Fitting a minibinder to a DUF2240 family protein

How does a small helical protein cover a greasy surface that is interrupted by charges and exposed backbone? This site on a DUF2240 family protein from Geoglobus mixes leucines, isoleucines and a phenylalanine with polar groups, which are costly to bury without a partner.

The target sequence is: MLKPTIASAFRSKGKKKMDRKELTYTLSFDLKYFSHETSKKVVDLAEKKGLLSEEDGLLTPSFSFEDIDVPPGFKPDVNRIFRSEDVFERLLDEISLKLGKERADVIREINTRQMELGNILDGEVVAILYALENGIDVRNYIGEVEEEIFKK

The starting 94-residue minibinder is: SDDDEKLERLFERIFKAFRDAKKAGIENPAAAALLEIRKGKKDGIIDDDMVSLILNVVFLLQMYVEYGDDDDDDDDDYEDIFYSLFRKVLEKRQ

Folding the sequences together gives this model.
């Protein structure tokens, strides 16, 4: 989903490089794929996933965007773009960043906490509990974790 | 159904245990509710999968409370959250 979205933006402008502001405007105002704020988040996500690289203040796709199949009338699904990531993986990344700990150490400590609780809680729930116990604010994840609990 | 009524009464006991623990200043109210959850399993009201689901729900409720406003004047604010989650538990059982 994300590769066709990025490819569409760069192909619509006929450019190999765009600054962050221009790419955001292309997604929001020119293509009308997302609101302006959502477009900023999509650009950040694409960079985090390694689909965009920055060179002298310009963003460049890290893949051959010209070969991507973008069907006529393509319109990305916002929910699939952001819900296609594992909530647990995103929680780990944020906790690791804010604590200044390696991801593997955070995983190990979360797993230890899960075992102490009898292995009956979902990993996402334990990750939020771990964040709370360490003073990390991840309240924006609670709703998504609720959704994950009831999916099974 | 009769099974749904038993589950509803169990949830009322679980919520009461959580609320009583929070009012008593217990640091982990979700853990205080565990006794009622275990009793529900012993009485045959819920199975192991349901124990797991309900415990995740009670810990999630605690997280809503802990990250919420620090003003504790209105203990009923999280009651709506609990019964919303409880309704989802009933739906998932089906």
């Amino acid at each position: 989903m994300l590769k066709p979205t990025i490819a569409s933006a760069f192909r619509s402008k006929g450019k190999k490089k765009m600054d962050r502001k221009e790419l955001t405007y292309t997604l929001s105002f020119d293509l009308k794929y997302f609101s302006h704020e959502t477009s900023k988040k999509v650009v950040d996500l694409a960079e985090k996933k390694g689909l965009l690289s920055e060179e002298d203040g310009l963003l460049t796709p890290s893949f051959s965007f010209e070969d991507i199949d973008v069907p006529p009338g393509f319109k990305p699904d916002v929910n699939r773009i952001f819900r296609s990531e594992d909530v647990f993986e995103r929680l780990l990344d944020e906790i690791s960043l804010k604590l200044g700990k390696e991801r593997a150490d955070v995983i190990r400590e979360i797993n230890t906490r899960q075992m102490e609780l009898g292995n009956i809680l979902d990993g996402e729930v334990v990750a939020i509990l771990y964040a709370l116990e360490n003073g990390i604010d991840v309240r924006n994840y609670i709703g998504e974790v609720e959704e994950e609990i009831f999916k099974k | 159904s009769d099974d749904d009524e038993k589950l509803e009464r169990l949830f009322e006991r679980i919520f009461k245990a959580f609320r009583d623990a929070k009012k008593a200043g217990i640091e982990n109210p979700a853990a205080a509710a565990l006794l009622e959850i275990r009793k529900g399993k012993k009485d045959g009201i819920i199975d192991d999968d349901m124990v797991s689901l309900i415990l995740n729900v009670v810990f999630l409720l605690q997280m809503y409370v802990e990250y919420g406003d620090d003003d504790d004047d209105d203990d009923d604010d999280y009651e709506d959250i609990f019964y919303s989650l409880f309704r989802k538990v009933l739906e998932k059982r089906q």

All structures and binding outcomes here are computational predictions, evaluated in silico rather than measured. The binder lays its third helix along the site, while its fourth helix meets the target's Glu146 and Phe150. Each variant carries mutations in the binder and is compared with its parent, the best design so far, called the incumbent.

Val57→Ile with Tyr67→Trp ranks lower than the starting design. Position 57 touches target Phe150 either way. Tryptophan reaches target Ile128 and Val138 but gives up tyrosine's hydrogen bond to the Ile136 backbone, possibly a poor trade, although either mutation could be responsible.

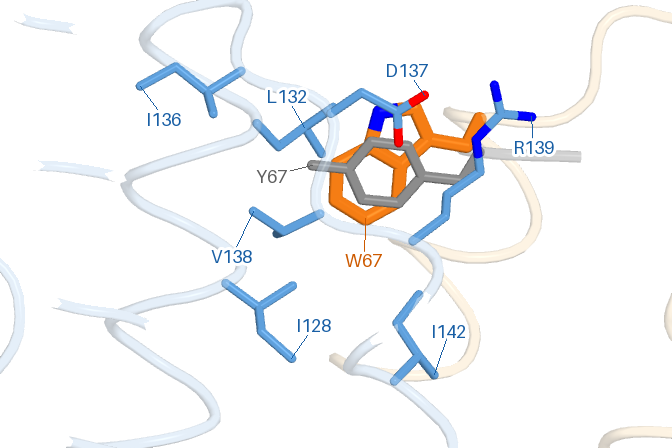
Tyr67→Trp near target Ile128, Ile136 and Val138, with the old side chain gray, the new one orange and the target blue. Only one of the repeated predictions is pictured each time, with dashes for its possible hydrogen bonds; the text follows the consensus of the predictions, so the two can differ.

Phe59→Tyr outperforms the starting design in silico and becomes the incumbent. Both rings rest against target Leu121 and Leu129, and the added hydroxyl finds no evident partner, so the contacts leave the gain unexplained.

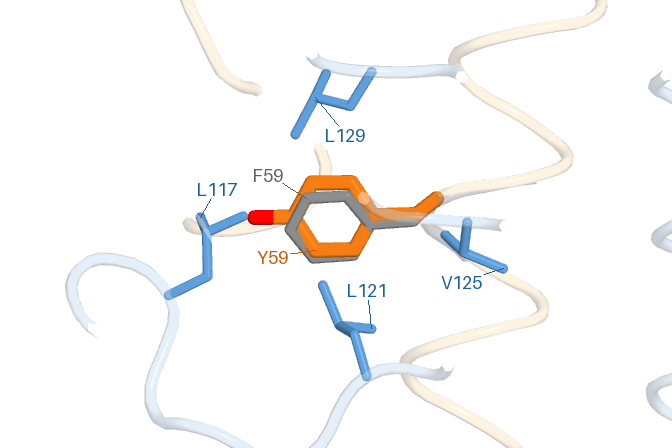
Phe59→Tyr beside target Leu121 and Leu129, with the old binder overlaid on the new pose.

Tyr59→Phe plus Glu66→Lys ranks worse. Position 59 keeps the same leucine neighbours, and position 66 still touches target Leu132 despite its reversed charge. Undoing the previous gain may be explanation enough, leaving the lysine's effect uncertain.

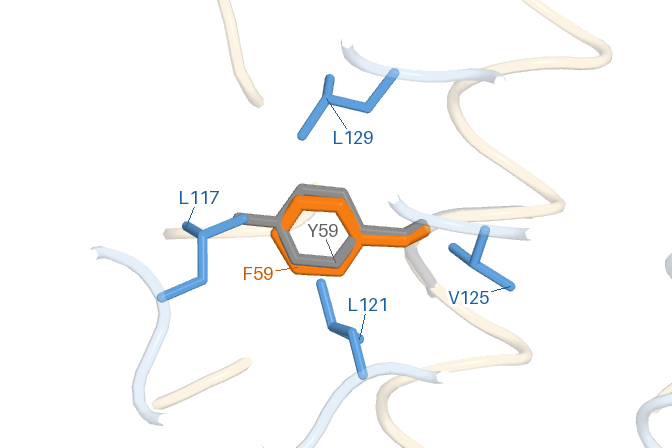
Tyr59→Phe beside target Leu121 and Leu129.

With Asn56→Trp, the modelled interface deteriorates sharply. The asparagine nestles against target Leu121 and Asp122 and hydrogen-bonds to the Asp122 backbone. The variant cannot be placed reliably, but a bulky indole is plausibly a poor substitute for that small amide.

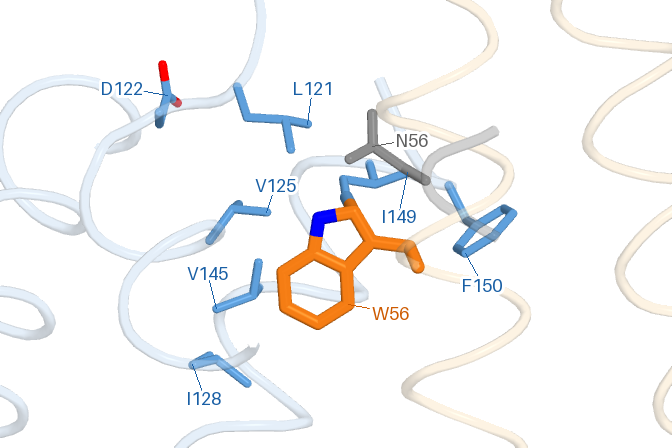
Asn56→Trp among target Leu121, Asp122 and Ile149.

Leu60→Phe is predicted to be severely damaging. Leucine fits against target Glu146 and Ile149, whereas the variant has no dependable binding geometry. Both side chains are hydrophobic, which suggests a problem of size or shape.

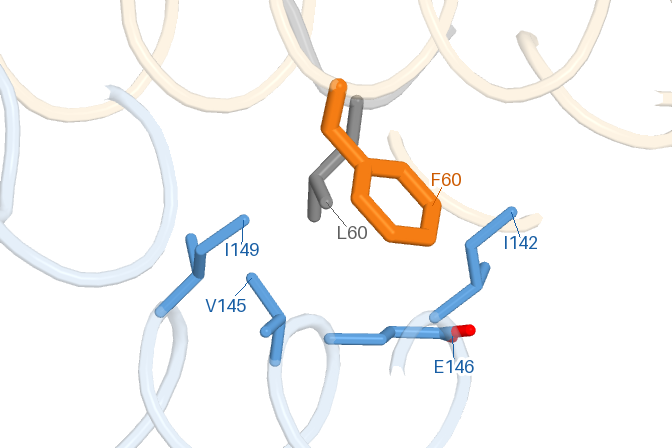
Leu60→Phe near target Ile142, Glu146 and Ile149.

Asn56→Tyr ranks far lower, and its position on the target is uncertain. Tyrosine can form hydrogen bonds, but its hydroxyl probably lies too far out to replace asparagine's link to the target's Asp122 backbone. As with tryptophan, the ring may simply not fit.

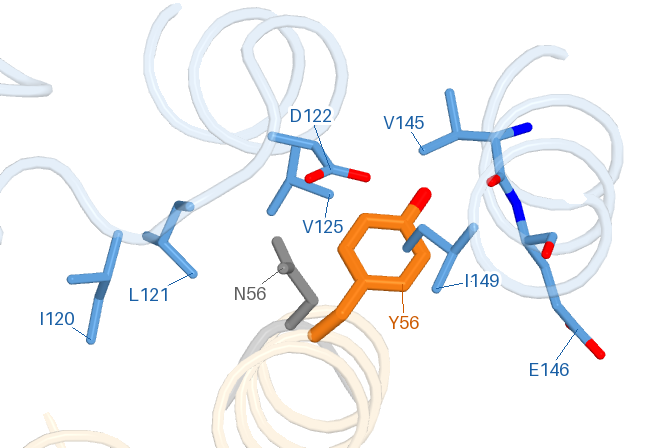
Asn56→Tyr overlaid on the earlier design's pose, near target Leu121 and Asp122.

Leu53→Tyr underperforms by a wide margin in silico. Leucine leans on target Phe150, while tyrosine meets Ile149 instead. Binder Lys92 gains a hydrogen bond to the Phe150 backbone, but that apparently cannot offset a larger, more polar side chain at 53.

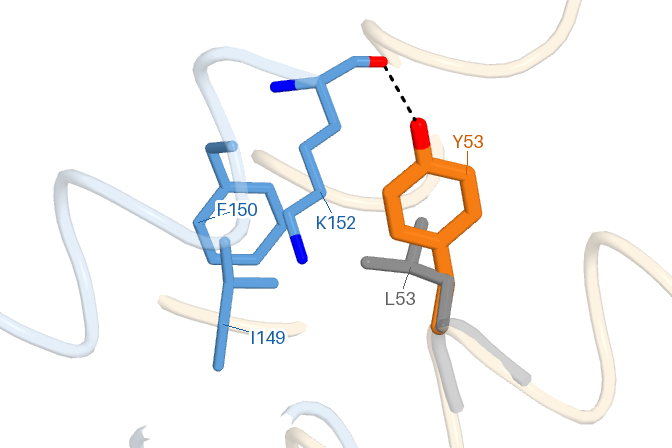
Leu53→Tyr beside target Ile149, Phe150 and Lys152.

Met63→Ile with Glu66→Ala improves the modelled interface, and both are carried forward. Isoleucine keeps target Ile128, Leu129 and Ile142 while letting go of Val125, and alanine still reaches Leu132. Binder Ser52 and Tyr59 also settle against target Ile120 and Leu117, respectively. A less flexible hydrophobe could help, as could removing a charge beside a leucine, but the two effects cannot be separated.

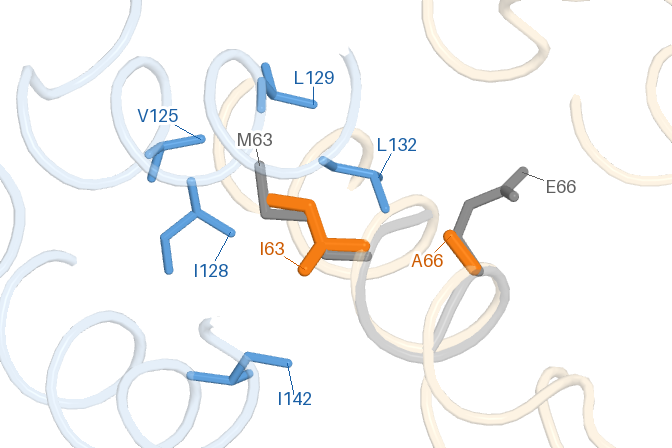
Met63→Ile and Glu66→Ala facing target Ile128, Leu129, Leu132 and Ile142.

Ile63→Glu together with Leu85→Phe ranks far worse and yields no trustworthy arrangement. Glutamate would bring a charge into the target's Ile128, Leu129 and Ile142 cluster, while phenylalanine might crowd the spot where leucine meets Glu146 and Phe150. Either could account for the drop.

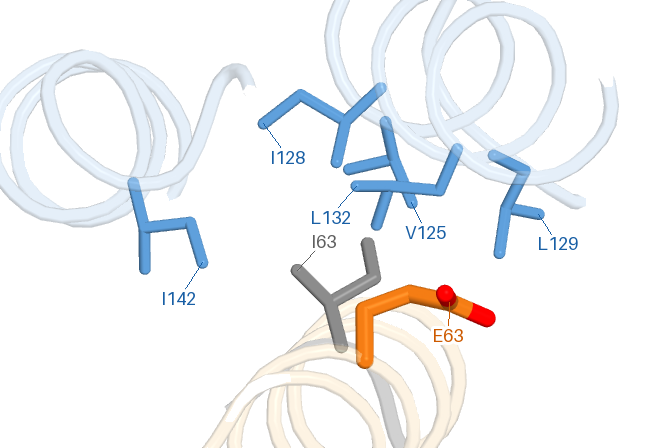
Ile63→Glu among target Ile128, Leu129 and Ile142.

Combining Lys88→Met and Lys92→Glu is predicted to be strongly damaging. Both positions still touch target Phe150, but methionine cannot keep the salt bridge to Glu146. The pair also makes the binder more negative near that acidic residue, so electrostatics is a likely contributor.

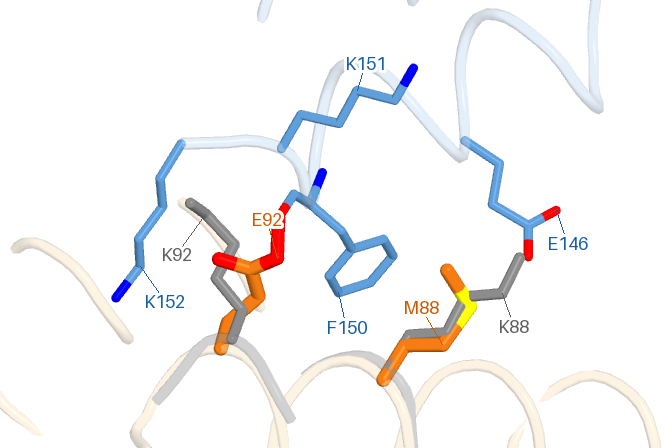
Lys88→Met and Lys92→Glu near target Glu146, Phe150 and Lys152, with the old binder overlaid on the new pose.

Ser52→Arg with Leu55→Ser ranks higher and takes over as the incumbent. Arginine hydrogen-bonds to the target backbone at Asn119, where the old serine used Ile120. The smaller residue at 55 keeps target Ile120 but loses Leu121, and binder Ile63 gains target Leu132. This target loop seems to suit a more polar partner, though neither mutation can take the credit alone.

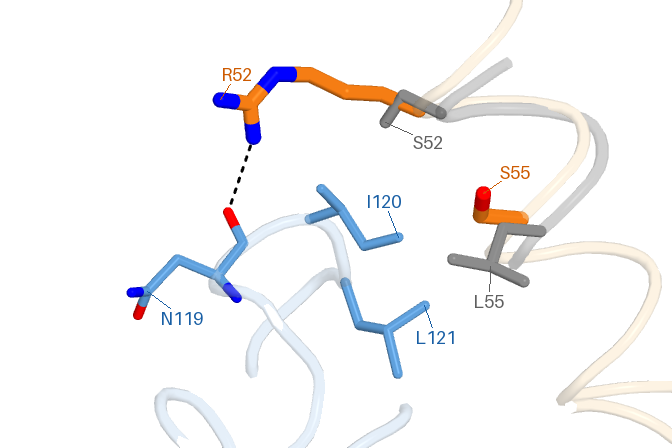
Ser52→Arg and Leu55→Ser along target Asn119, Ile120 and Leu121.

Leu53→Phe plus Lys88→Arg underperforms in silico. Phenylalanine touches target Ile149 as well as Phe150, and arginine adds a salt bridge to Glu147 alongside the one to Glu146. These extra contacts offer no explanation for the decline.

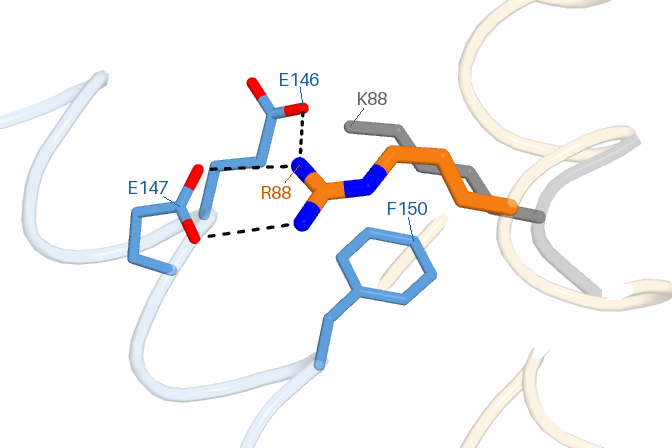
Lys88→Arg near target Glu146, Glu147 and Phe150.

Lys88→Arg alone is predicted to be tolerated, ranking about level, so the incumbent keeps its lysine. Arginine again bridges target Glu146 and Glu147, while binder Lys92 loses its hydrogen bond to the target's Lys152 backbone. This points to Phe53 as the liability in the preceding pair.

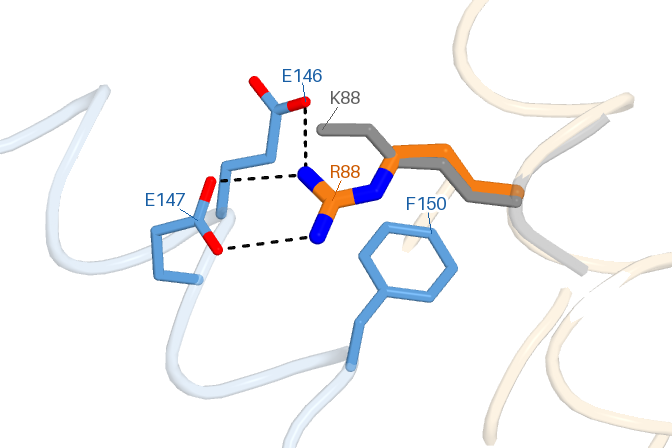
Lys88→Arg beside target Glu146, Glu147 and Phe150.

Lys42→Ala leaves the ranking essentially unchanged and is not kept. Neither side chain at this second-helix position makes lasting contact with the target. A hydrogen bond appears between binder Asn56 and target Asp122, without evident benefit.

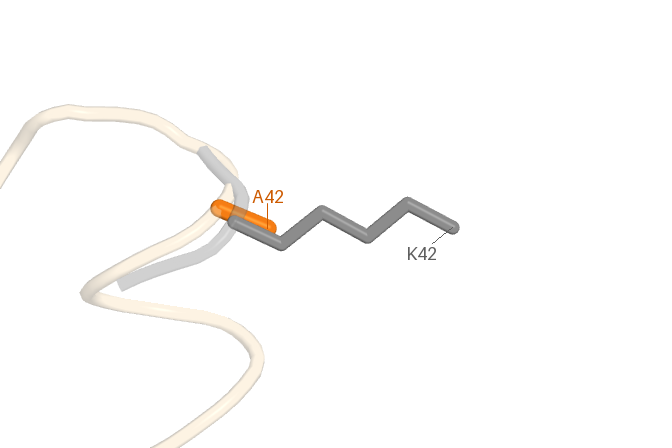
Lys42→Ala, with no target residue close enough to draw.

Leu60→Ile with Tyr64→Arg ranks about the same, and the incumbent stays. Position 60 exchanges target Glu146 and Ile149 for Val125. Arginine preserves tyrosine's contact with target Ile142 and replaces its hydrogen bond to Glu146 with a salt bridge. These may be equivalent solutions, or their effects may cancel.

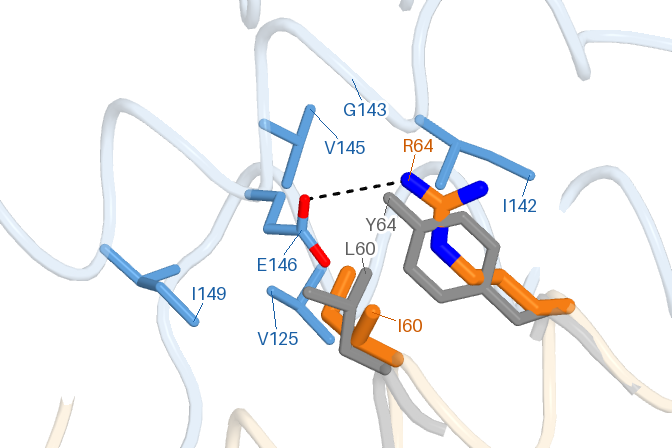
Leu60→Ile and Tyr64→Arg near target Val125, Ile142, Glu146 and Ile149.

When Leu53→Phe is paired with Asp77→Ala, the modelled interface deteriorates. Position 77 has no persistent target partner before or after. Phe53 spans target Ile149 and Phe150, while binder Lys92 loses its hold on Phe150, suggesting that the ring disturbs nearby packing.

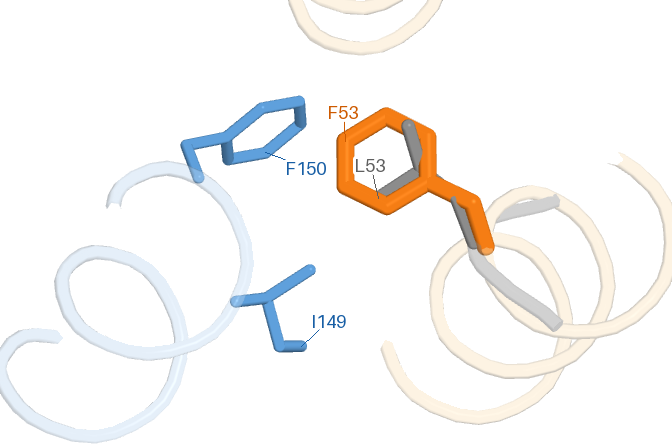
Leu53→Phe beside target Ile149 and Phe150.

Leu53→Phe with Tyr64→Arg ranks lower. The ring meets target Ile149 in place of Phe150. Arg64 forms a salt bridge with target Glu146, but binder Leu85 and Lys88 lose touch with that glutamate. Every variant with an aromatic residue at 53 has fallen behind, which implicates its bulk or shape.

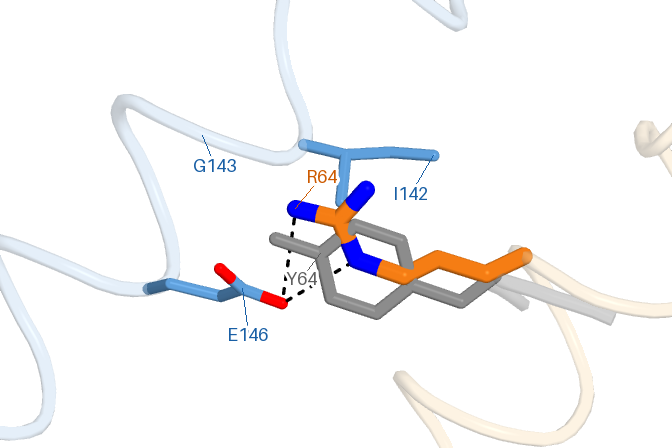
Tyr64→Arg near target Ile142, Gly143 and Glu146.

Tyr59→Val plus Lys92→Glu is predicted to be damaging. Valine keeps target Leu121 and Leu129 but trades Leu117 for Val125. Glutamate still touches target Phe150 yet lacks lysine's hydrogen bonds to the Phe150 and Lys152 backbones. Either loss may matter, and new polar links from binder Arg52 and Asn56 to target Asp122 do not appear to compensate.

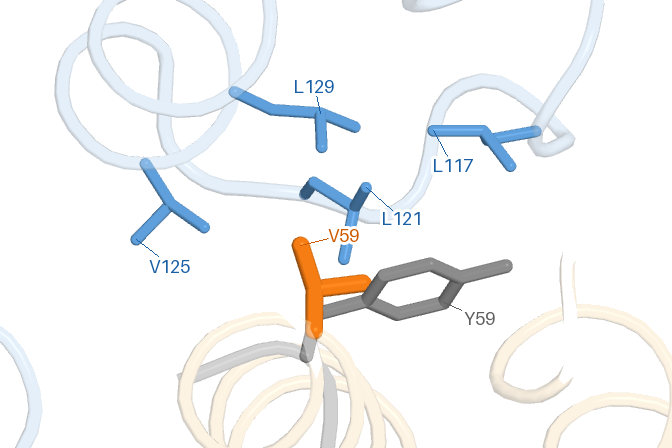
Tyr59→Val among target Leu117, Leu121, Val125 and Leu129.

The best design overall carries Ser52→Arg, Leu55→Ser, Phe59→Tyr, Met63→Ile and Glu66→Ala. It ranks far higher than the start, and its interface is predicted with confidence.

Its sequence is: SDDDEKLERLFERIFKAFRDAKKAGIENPAAAALLEIRKGKKDGIIDDDMVRLISNVVYLLQIYVAYGDDDDDDDDDYEDIFYSLFRKVLEKRQ

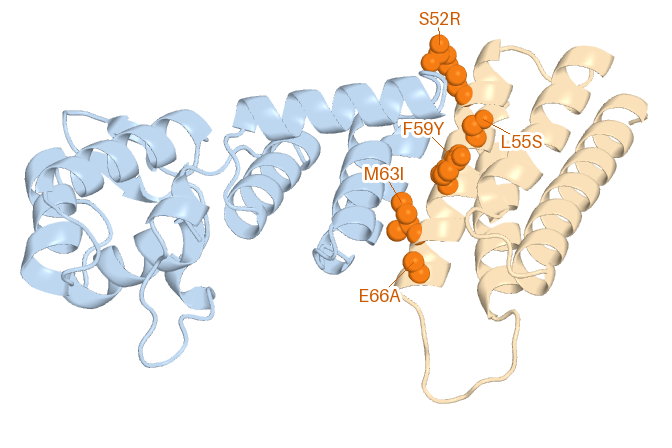
The final complex, with the target pale blue, the binder pale orange and side chains that differ from the start as orange spheres.

For this target, the predictions favor a helix with a hydrophobic face held in place by backbone hydrogen bonds. At its centre, aliphatic residues at binder positions 60 and 63 cover target Ile128, Leu129, Ile142 and Ile149, flanked by tyrosine at 59 and alanine at 66. The backbone anchors are a compact asparagine at 56, tyrosine at 67 and arginine at 52, the last favored together with serine at 55.

Around target Phe150, the favored design keeps leucines at 53 and 85 and valines at 57 and 89. Target Glu146 is met by a hydrogen-bond donor at 64 and either lysine or arginine at 88, while lysine at 92 reaches the backbone at the target's tail. The predictions argue against aromatic rings at 53, 56 and 60. Less directly, because the evidence comes from paired mutations, they also discourage glutamate at 63 or 92 and removal of the positive charge at 88.